# Designing a minibinder for an Anaerobacillus HTH marR-type domain-containing protein

Target sequence: MGLEEKSQQQTYNQIDHQTVEDLMQAFIRLKRKHIEATNDKKTSEARALVLLSHAPEEGLQIIELSKKMHVSSPFITQLINKMEESGWIIRKNDPKDRRVVRVVLSESGWEAADAVKKQFHQRFTSLAEYLGPEDSRQLSKLLNKTFQFFNSKAGE

Starting binder: SSSSEDEIFSQAMGAVNAALDLVEEMMEEDEREGGGTEEERRERRRRIRRTALVIMLLAAFLAFFFNNLNQ

Co-folded model of the target and the binder:
């Protein structure tokens, strides 16, 4: 038994400050990017397209869409106007309350939503090819462990 | 309800796309660097893979966090 082995064993058994700092910095970068994406209109258009493609046949009320997207009333109004100008959505008045507007995907809106979903799959495929099959499988395992950890904490 | 599940899907997609944007930037930078010694290239790629793994795990956390805020 060597003294150097004991030192290395102690290091393996402890989380050092640099590892925690690296995790915190990665989280800050991701959160900043996510906030920027939330405010980005192209990203918001893609999110709305996907939400509307999963909506009931009668579509969503504008206030329902705003709540699902966690955006303000002025923002959703600008987004809906832009998407209507692009030809992706159709506005309808709610038959029970003319002040309520519903939105549905047009034919080109369905095509745009499909394109967004295909791009999402291709981006994820490109990541998996870069990582390789072994690292991709490890990512899946770590994601499941992380999800299970947060579920065990949901009680508090 | 199915409405809550649709909302979770949208939030998860947003967080995952943000993470993919960051990782794709790193992958493209790695391709442009191209040069360097073989050891330098392997270390850079290993670092990018580790960072990508951390970023994707944090995207799952952000998706979970947004779902809890909607309660």
């Amino acid at each position: 038994m060597g003294l150097e082995e004991k030192s290395q064993q102690q290091t393996y058994n402890q989380i050092d400050h640099q590892t925690v700092e690296d995790l915190m910095q990665a989280f800050i970068r991701l959160k900043r990017k996510h906030i920027e994406a939330t405010n980005d209109k192209k990203t918001s258009e893609a999110r709305a397209l996907v939400l509307l493609s999963h909506a009931p046949e009668e579509g969503l009320q504008i206030i329902e869409l705003s709540k699902k997207m966690h955006v303000s009333s002025p923002f959703i109004t600008q987004l809906i106007n832009k998407m209507e100008e692009s030809g992706w959505i159709i506005r309808k008045n709610d038959p029970k309350d003319r002040r309520v507007v519903r939105v549905v995907l047009s034919e080109s809106g369905w095509e745009a939503a499909d394109a967004v979903k295909k791009q999402f799959h291709q981006r994820f495929t490109s990541l998996a090819e870069y990582l390789g099959p072994e690292d991709s499988r490890q990512l899946s395992k770590l994601l499941n462990k992380t999800f299970q950890f947060f579920n065990s904490k949901a009680g508090e | 309800s199915s409405s809550s599940e649709d909302e979770i899907f949208s939030q998860a997609m947003g967080a995952v796309n943000a993470a993919l944007d960051l990782v794709e930037e790193m992958m493209e930078e790695d391709e442009r660097e191209g040069g360097g010694t073989e050891e330098e290239r392997r270390e850079r790629r290993r670092r990018i893979r580790r960072t990508a793994l951390v970023i994707m795990l944090l995207a799952a956390f952000l998706a979970f966090f947004f779902n809890n805020l909607n309660q």

All structures and binding effects described here are computed predictions, and none comes from a measurement.

## G14P

Q: Binder Gly14 lies in helix 1 of the starting design, which has no reliable pose on the target. Does G14P improve predicted binding?

A: Yes, greatly, and this variant becomes the working design. The binder now docks, with Pro14 against target Ala37, Thr43 and Arg47. Proline is unusual within a helix, but its compact, nonpolar ring may fill this spot while restricting a backbone that glycine leaves flexible.

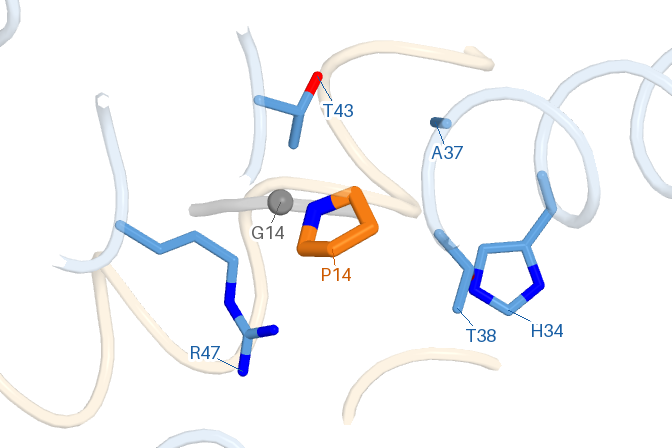
G14P beside target Ala37, Thr43 and Arg47, with the old side chain in gray, the new one in orange and target residues in blue. The close-ups each come from a single predicted structure, whose polar contacts are dashed; some don't hold up in repeat predictions, and the text doesn't count them.

## P14W/D30W

Q: Binder Pro14 rests on target Ala37, Thr43 and Arg47, while binder Asp30, also in helix 1, hydrogen-bonds to target Tyr130. What does P14W/D30W do to predicted binding?

A: It weakens it sharply, and the working design stays. No dependable pose remains. Tryptophan may be too bulky for either site, and the two effects cannot be separated.

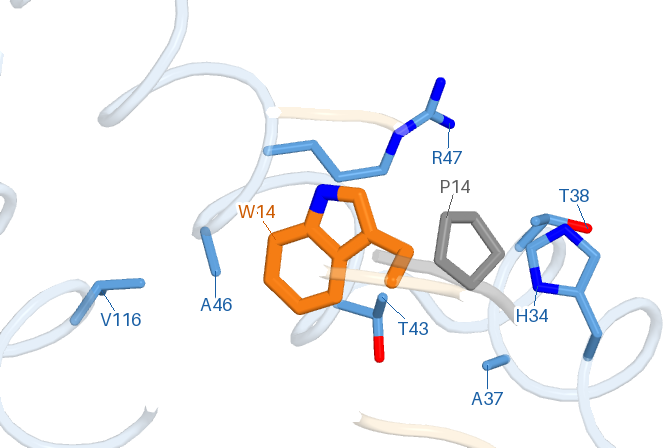
P14W with target His34, Ala37, Thr43 and Arg47.

## S10A/F61A

Q: Binder Ser10 hydrogen-bonds with target Arg47 and touches Val50 and Leu51. In binder helix 2, Phe61 leans on target Phe150. Is S10A/F61A expected to hold the target more firmly than the working design?

A: No, about as firmly, and the pair is not kept. Ala10 retains a backbone hydrogen bond to Arg47 and the Leu51 contact. Ala61 only grazes Phe150, and binder Phe64 loses target Phe147. Either these losses matter little or the substitutions offset each other.

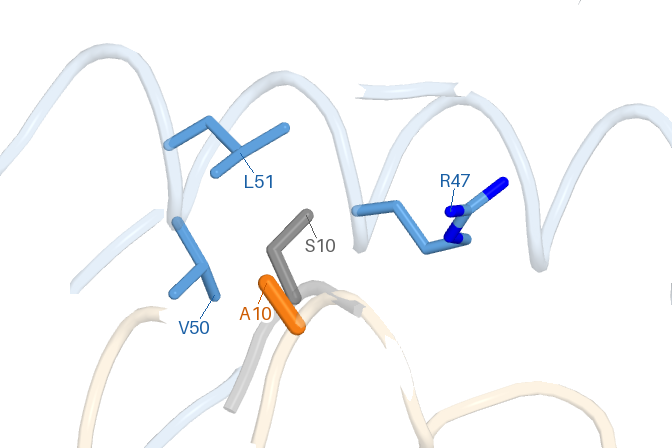
S10A with target Arg47, Val50 and Leu51.

## R45A/F65Y

Q: In binder helix 2, Arg45 lies against target Tyr130, and Phe65 has no consistent partner. Does R45A/F65Y improve predicted binding?

A: No, it makes it worse, so both are dropped. Ala45 scarcely reaches Tyr130, and Tyr65 just brushes target Phe150. Binder Glu7 gains contact with target Lys68, but binder Asp30 loses its hydrogen bond to Tyr130. A looser grip on that tyrosine is a plausible cause, though F65Y may contribute.

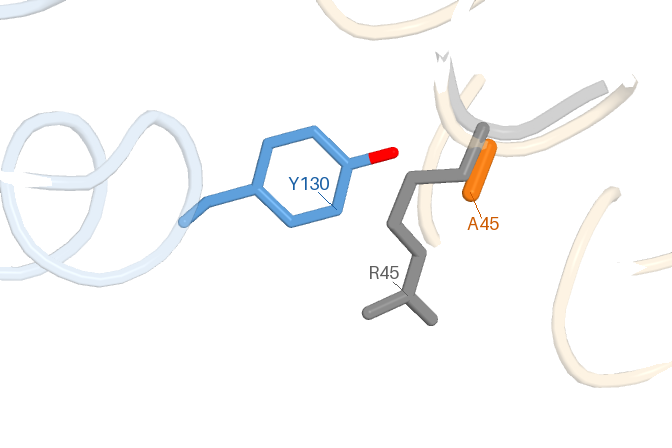
R45A with target Tyr130.

## P14N

Q: Binder Pro14 meets target Ala37, Thr43 and Arg47. What does P14N, which brings a small polar amide, do to predicted binding?

A: It weakens it severely, and proline stays. The model no longer settles on a pose. Since asparagine is modest in size, bulk is probably not the only issue here; the site may need proline's nonpolar surface or its backbone shape.

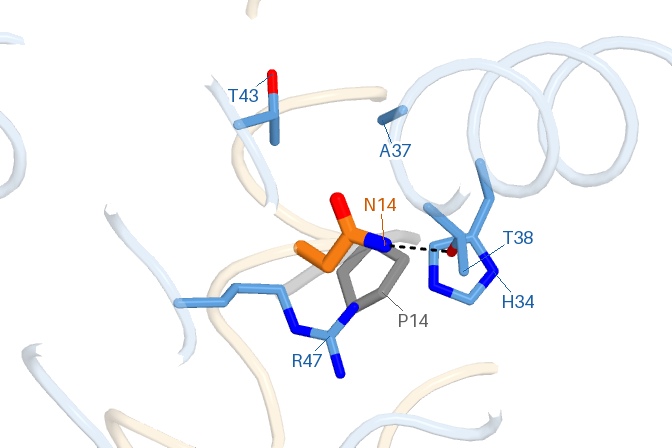
P14N with target Ala37, Thr43 and Arg47.

## P14T

Q: Threonine is close in size to binder Pro14 and offers a methyl group to the same Ala37, Thr43 and Arg47 patch. Would P14T leave the target more firmly bound in the model?

A: No, far less firmly, and it is set aside. Thr14 touches target His34 and Ala37 but misses Thr43 and Arg47. Binder Glu7, Leu20 and Leu62 pick up contacts, while hydrogen bonds from binder Ser10 to target Arg47 and binder Asp30 to target Tyr130 disappear. This suggests that proline helps seat the whole helix.

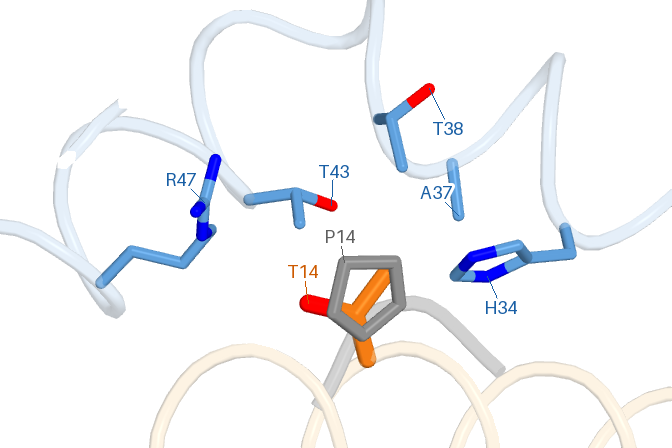
P14T with target His34, Ala37, Thr43 and Arg47.

## P14F/E25D

Q: Binder Pro14 sits against target Ala37, Thr43 and Arg47, and further along helix 1, Glu25 forms a salt bridge with target Lys33. Does P14F/E25D improve predicted binding?

A: No, it makes it much worse, and neither is retained. The binder has no convincing placement. Aspartate might fall short of Lys33, but the other results at position 14 suggest that losing proline could be enough.

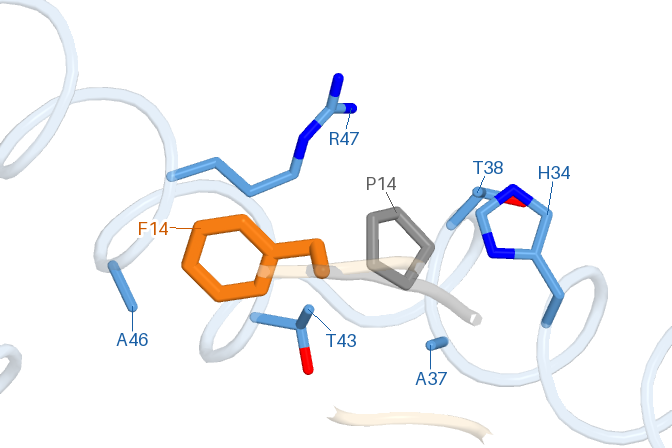
P14F with target His34, Ala37, Thr43 and Arg47.

## S10A/N17D

Q: Binder Ser10 contacts target Arg47, Val50 and Leu51. Binder Asn17, two helical turns away, touches target Phe120 and hydrogen-bonds to Arg123. What does S10A/N17D do to predicted binding?

A: It strengthens it, and both substitutions join Pro14 in the working design. Asp17 forms a salt bridge with Arg123, Ala10 keeps its backbone bond to Arg47 and its Leu51 contact, and binder Glu7 reaches target Lys68. The new charge pair is an attractive explanation, but alanine also favors helices, and neither substitution is tested alone.

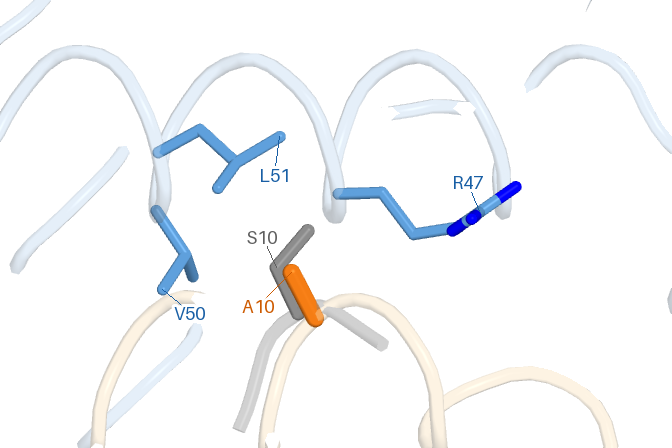
S10A with target Arg47, Val50 and Leu51.

## A15V

Q: Binder Ala15, in helix 1, touches target His34. Is the target predicted to be held more firmly with the larger, branched side chain of A15V?

A: No, about as firmly, so alanine remains. Val15 still meets His34 and finds no new partner. Binder Ile8, Leu62 and Phe65 lose contacts with target Phe147, Leu30 and Phe150, respectively, at little apparent cost.

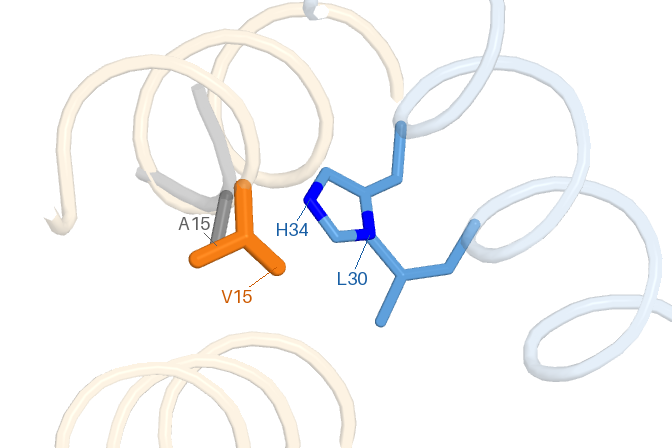
A15V with target Leu30 and His34.

## F9Y

Q: In binder helix 1, Phe9 nestles against target Val50 and Phe120. Does F9Y, which adds one hydroxyl, improve predicted binding?

A: No, it makes it far worse, and phenylalanine stays. Tyr9 makes no lasting contact. Binder Met13 and Leu20 also lose Phe120, and binder Ile8 loses target Phe147. The hydroxyl probably fits poorly in this oily cluster and displaces its neighbors.

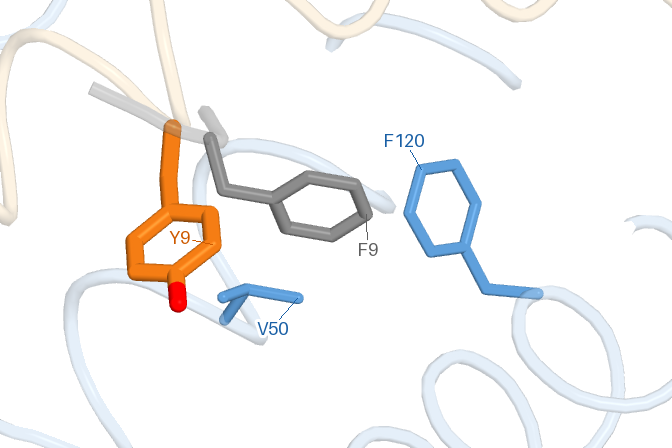
F9Y with target Val50 and Phe120.

## E24D/L58I

Q: Binder Glu24, in helix 1, forms a salt bridge with target Arg123, and binder Leu58, in helix 2, rests on target Phe27. What does E24D/L58I do to predicted binding?

A: It weakens it greatly, and the pair is discarded. Asp24 keeps the salt bridge, Ile58 touches target Phe27 and Leu30, and several other contacts appear, so the local picture does not explain the drop. Further away, binder Asp30 and Arg45 lose hydrogen bonds to target Tyr130, and binder Ile8 loses target Phe147. Either substitution could be shifting the binder.

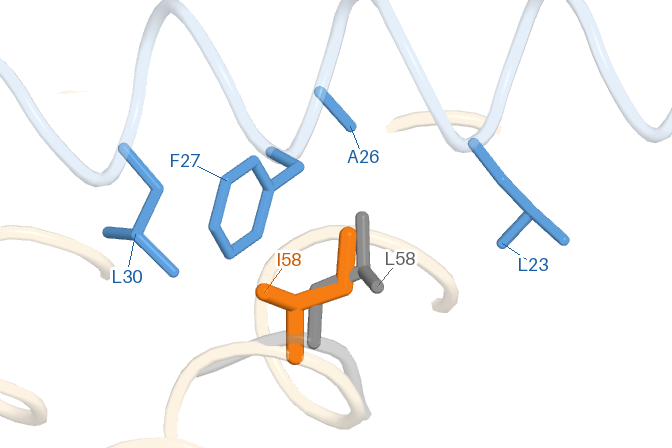
L58I with target Leu23, Ala26, Phe27 and Leu30.

## L20T/L62Y

Q: Binder Leu20, in helix 1, lies against target Phe120, Arg123 and Phe124, while binder Leu62, in helix 2, meets target Leu30. Should we expect a firmer hold from L20T/L62Y?

A: No, the predicted hold is much weaker, and both leucines stay. No trustworthy pose emerges. Each substitution puts a hydroxyl into a largely hydrophobic contact and changes the side chain's size, so either could be responsible.

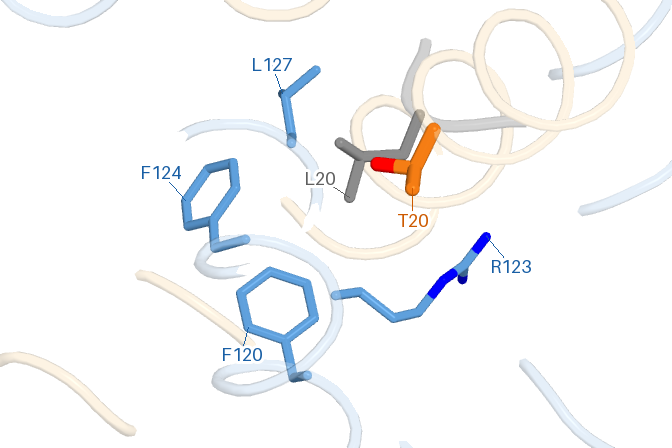
L20T with target Phe120, Arg123, Phe124 and Leu127.

## E24N

Q: Binder Glu24 pairs with the positive charge of target Arg123. Does the shorter, neutral side chain of E24N improve predicted binding?

A: No, it makes it much worse, and glutamate is retained. Asn24 has no stable partner. Binder Ala60 gains target Phe147, but binder Ile8, Arg45 and Phe65 lose interactions. The missing salt bridge is the likely cause, although the E24D/L58I result shows that keeping it is no guarantee.

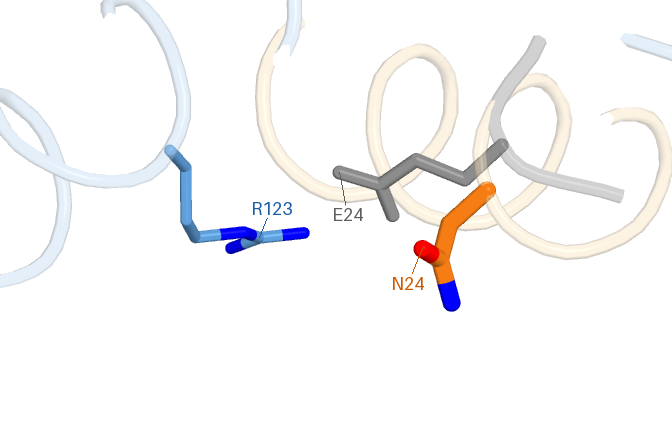
E24N with target Arg123.

## L22F

Q: In binder helix 1, Leu22 fits against target Arg29, Leu30 and Lys33. What does L22F do to predicted binding?

A: It weakens it, so leucine remains. Phe22 keeps Arg29 and Lys33 but loses Leu30, and binder Glu7 parts from target Lys68. A flat ring may be unable to reach the hydrophobic surface between those long, charged side chains.

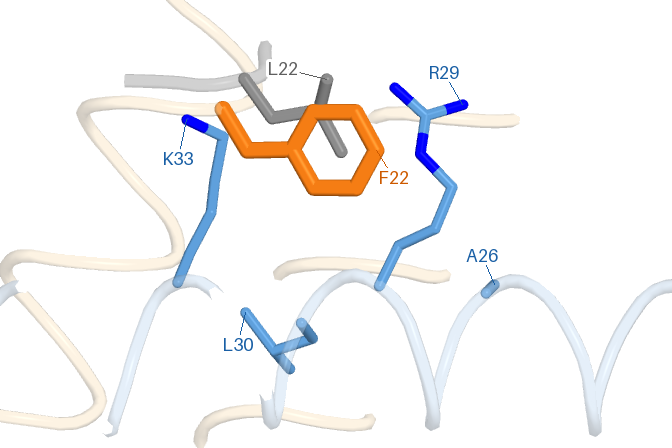
L22F with target Arg29, Leu30 and Lys33.

## R49M

Q: Binder Arg49, in helix 2, hydrogen-bonds to the backbone of target Tyr130 and lies along Tyr130 and Leu131. Does the model have R49M holding the target more firmly than the working design?

A: No, less firmly, and it is not adopted. Met49 touches only Leu131. Binder Arg45 loses its hydrogen bond to Tyr130 and binder Leu53 loses Leu131, amid other contact changes further away. Methionine supplies a long nonpolar chain, but arginine's hydrogen-bonding tip appears to matter too.

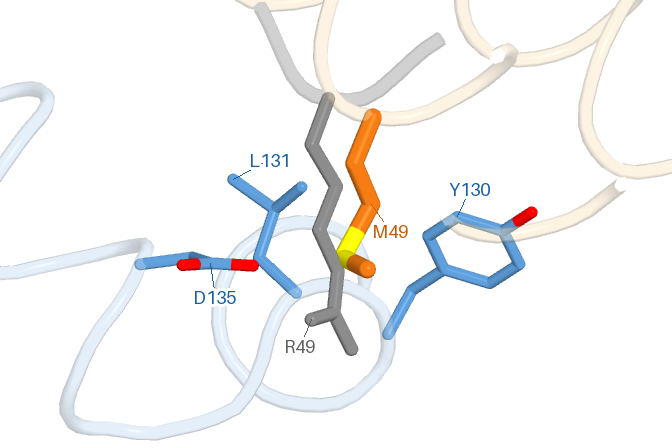
R49M with target Tyr130, Leu131 and Asp135.

## L53I

Q: Binder Leu53, in helix 2, sits against target Leu131 and Leu139. Does its isomer, in L53I, improve predicted binding?

A: Yes, and it enters the working design. Ile53 keeps both leucine contacts and adds target Asp135, though binder Phe65 loses target Phe150. Branching nearer the backbone may fit this surface more closely while preserving hydrophobicity.

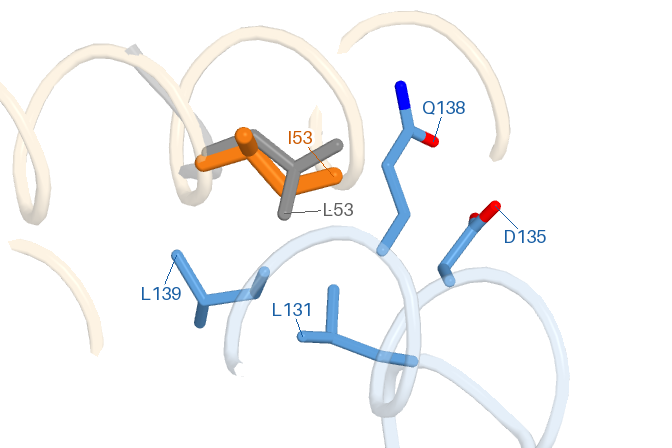
L53I with target Leu131, Asp135, Gln138 and Leu139.

## What this target wants from a binder

The best design overall carries S10A/G14P/N17D/L53I. It has a confidently modelled interface and is predicted to bind far better than the start.

Its sequence: SSSSEDEIFAQAMPAVDAALDLVEEMMEEDEREGGGTEEERRERRRRIRRTAIVIMLLAAFLAFFFNNLNQ

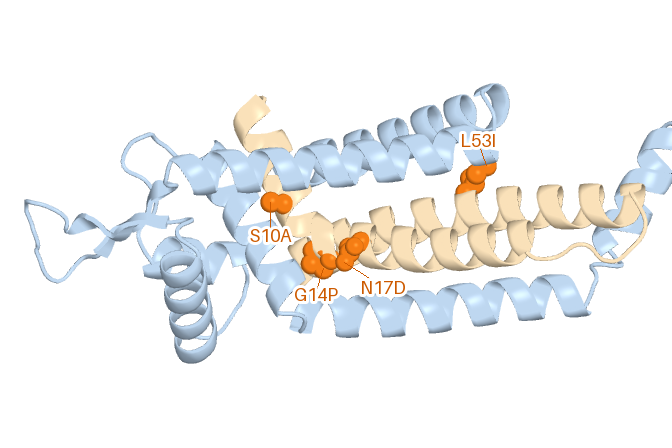
The final complex, with the target in pale blue, the binder in pale orange and side chains that differ from the start as orange spheres.

The predictions most clearly favor proline at binder position 14, against target Ala37 and Arg47. Every variant that replaces it fares much worse.

They also favor hydrophobic side chains along both helices. Binder Phe9, Met13, Val16 and Leu20 gather around target Phe120, while binder Leu22, Leu58 and Leu62 cover target Leu30. Binder Ile53, Met56 and Leu57 meet target Leu139. Not all of these are tested singly, but shape appears to count, with leucine preferred to phenylalanine at 22 and isoleucine to leucine at 53.

Around that core, the models favor acidic binder residues facing basic target residues: Asp17, Asp21 and Glu24 at Arg123, Glu25 at Lys33, and Glu7 at Lys68. Binder Asp30, Arg45 and Arg49 hold target Tyr130, with Arg49 bonding to its backbone.

The predictions argue against adding a hydroxyl to binder Phe9, neutralizing Glu24 or removing the polar tip of Arg49. They also suggest caution with seemingly conservative pairs such as E24D/L58I, which can preserve local contacts while disturbing distant ones.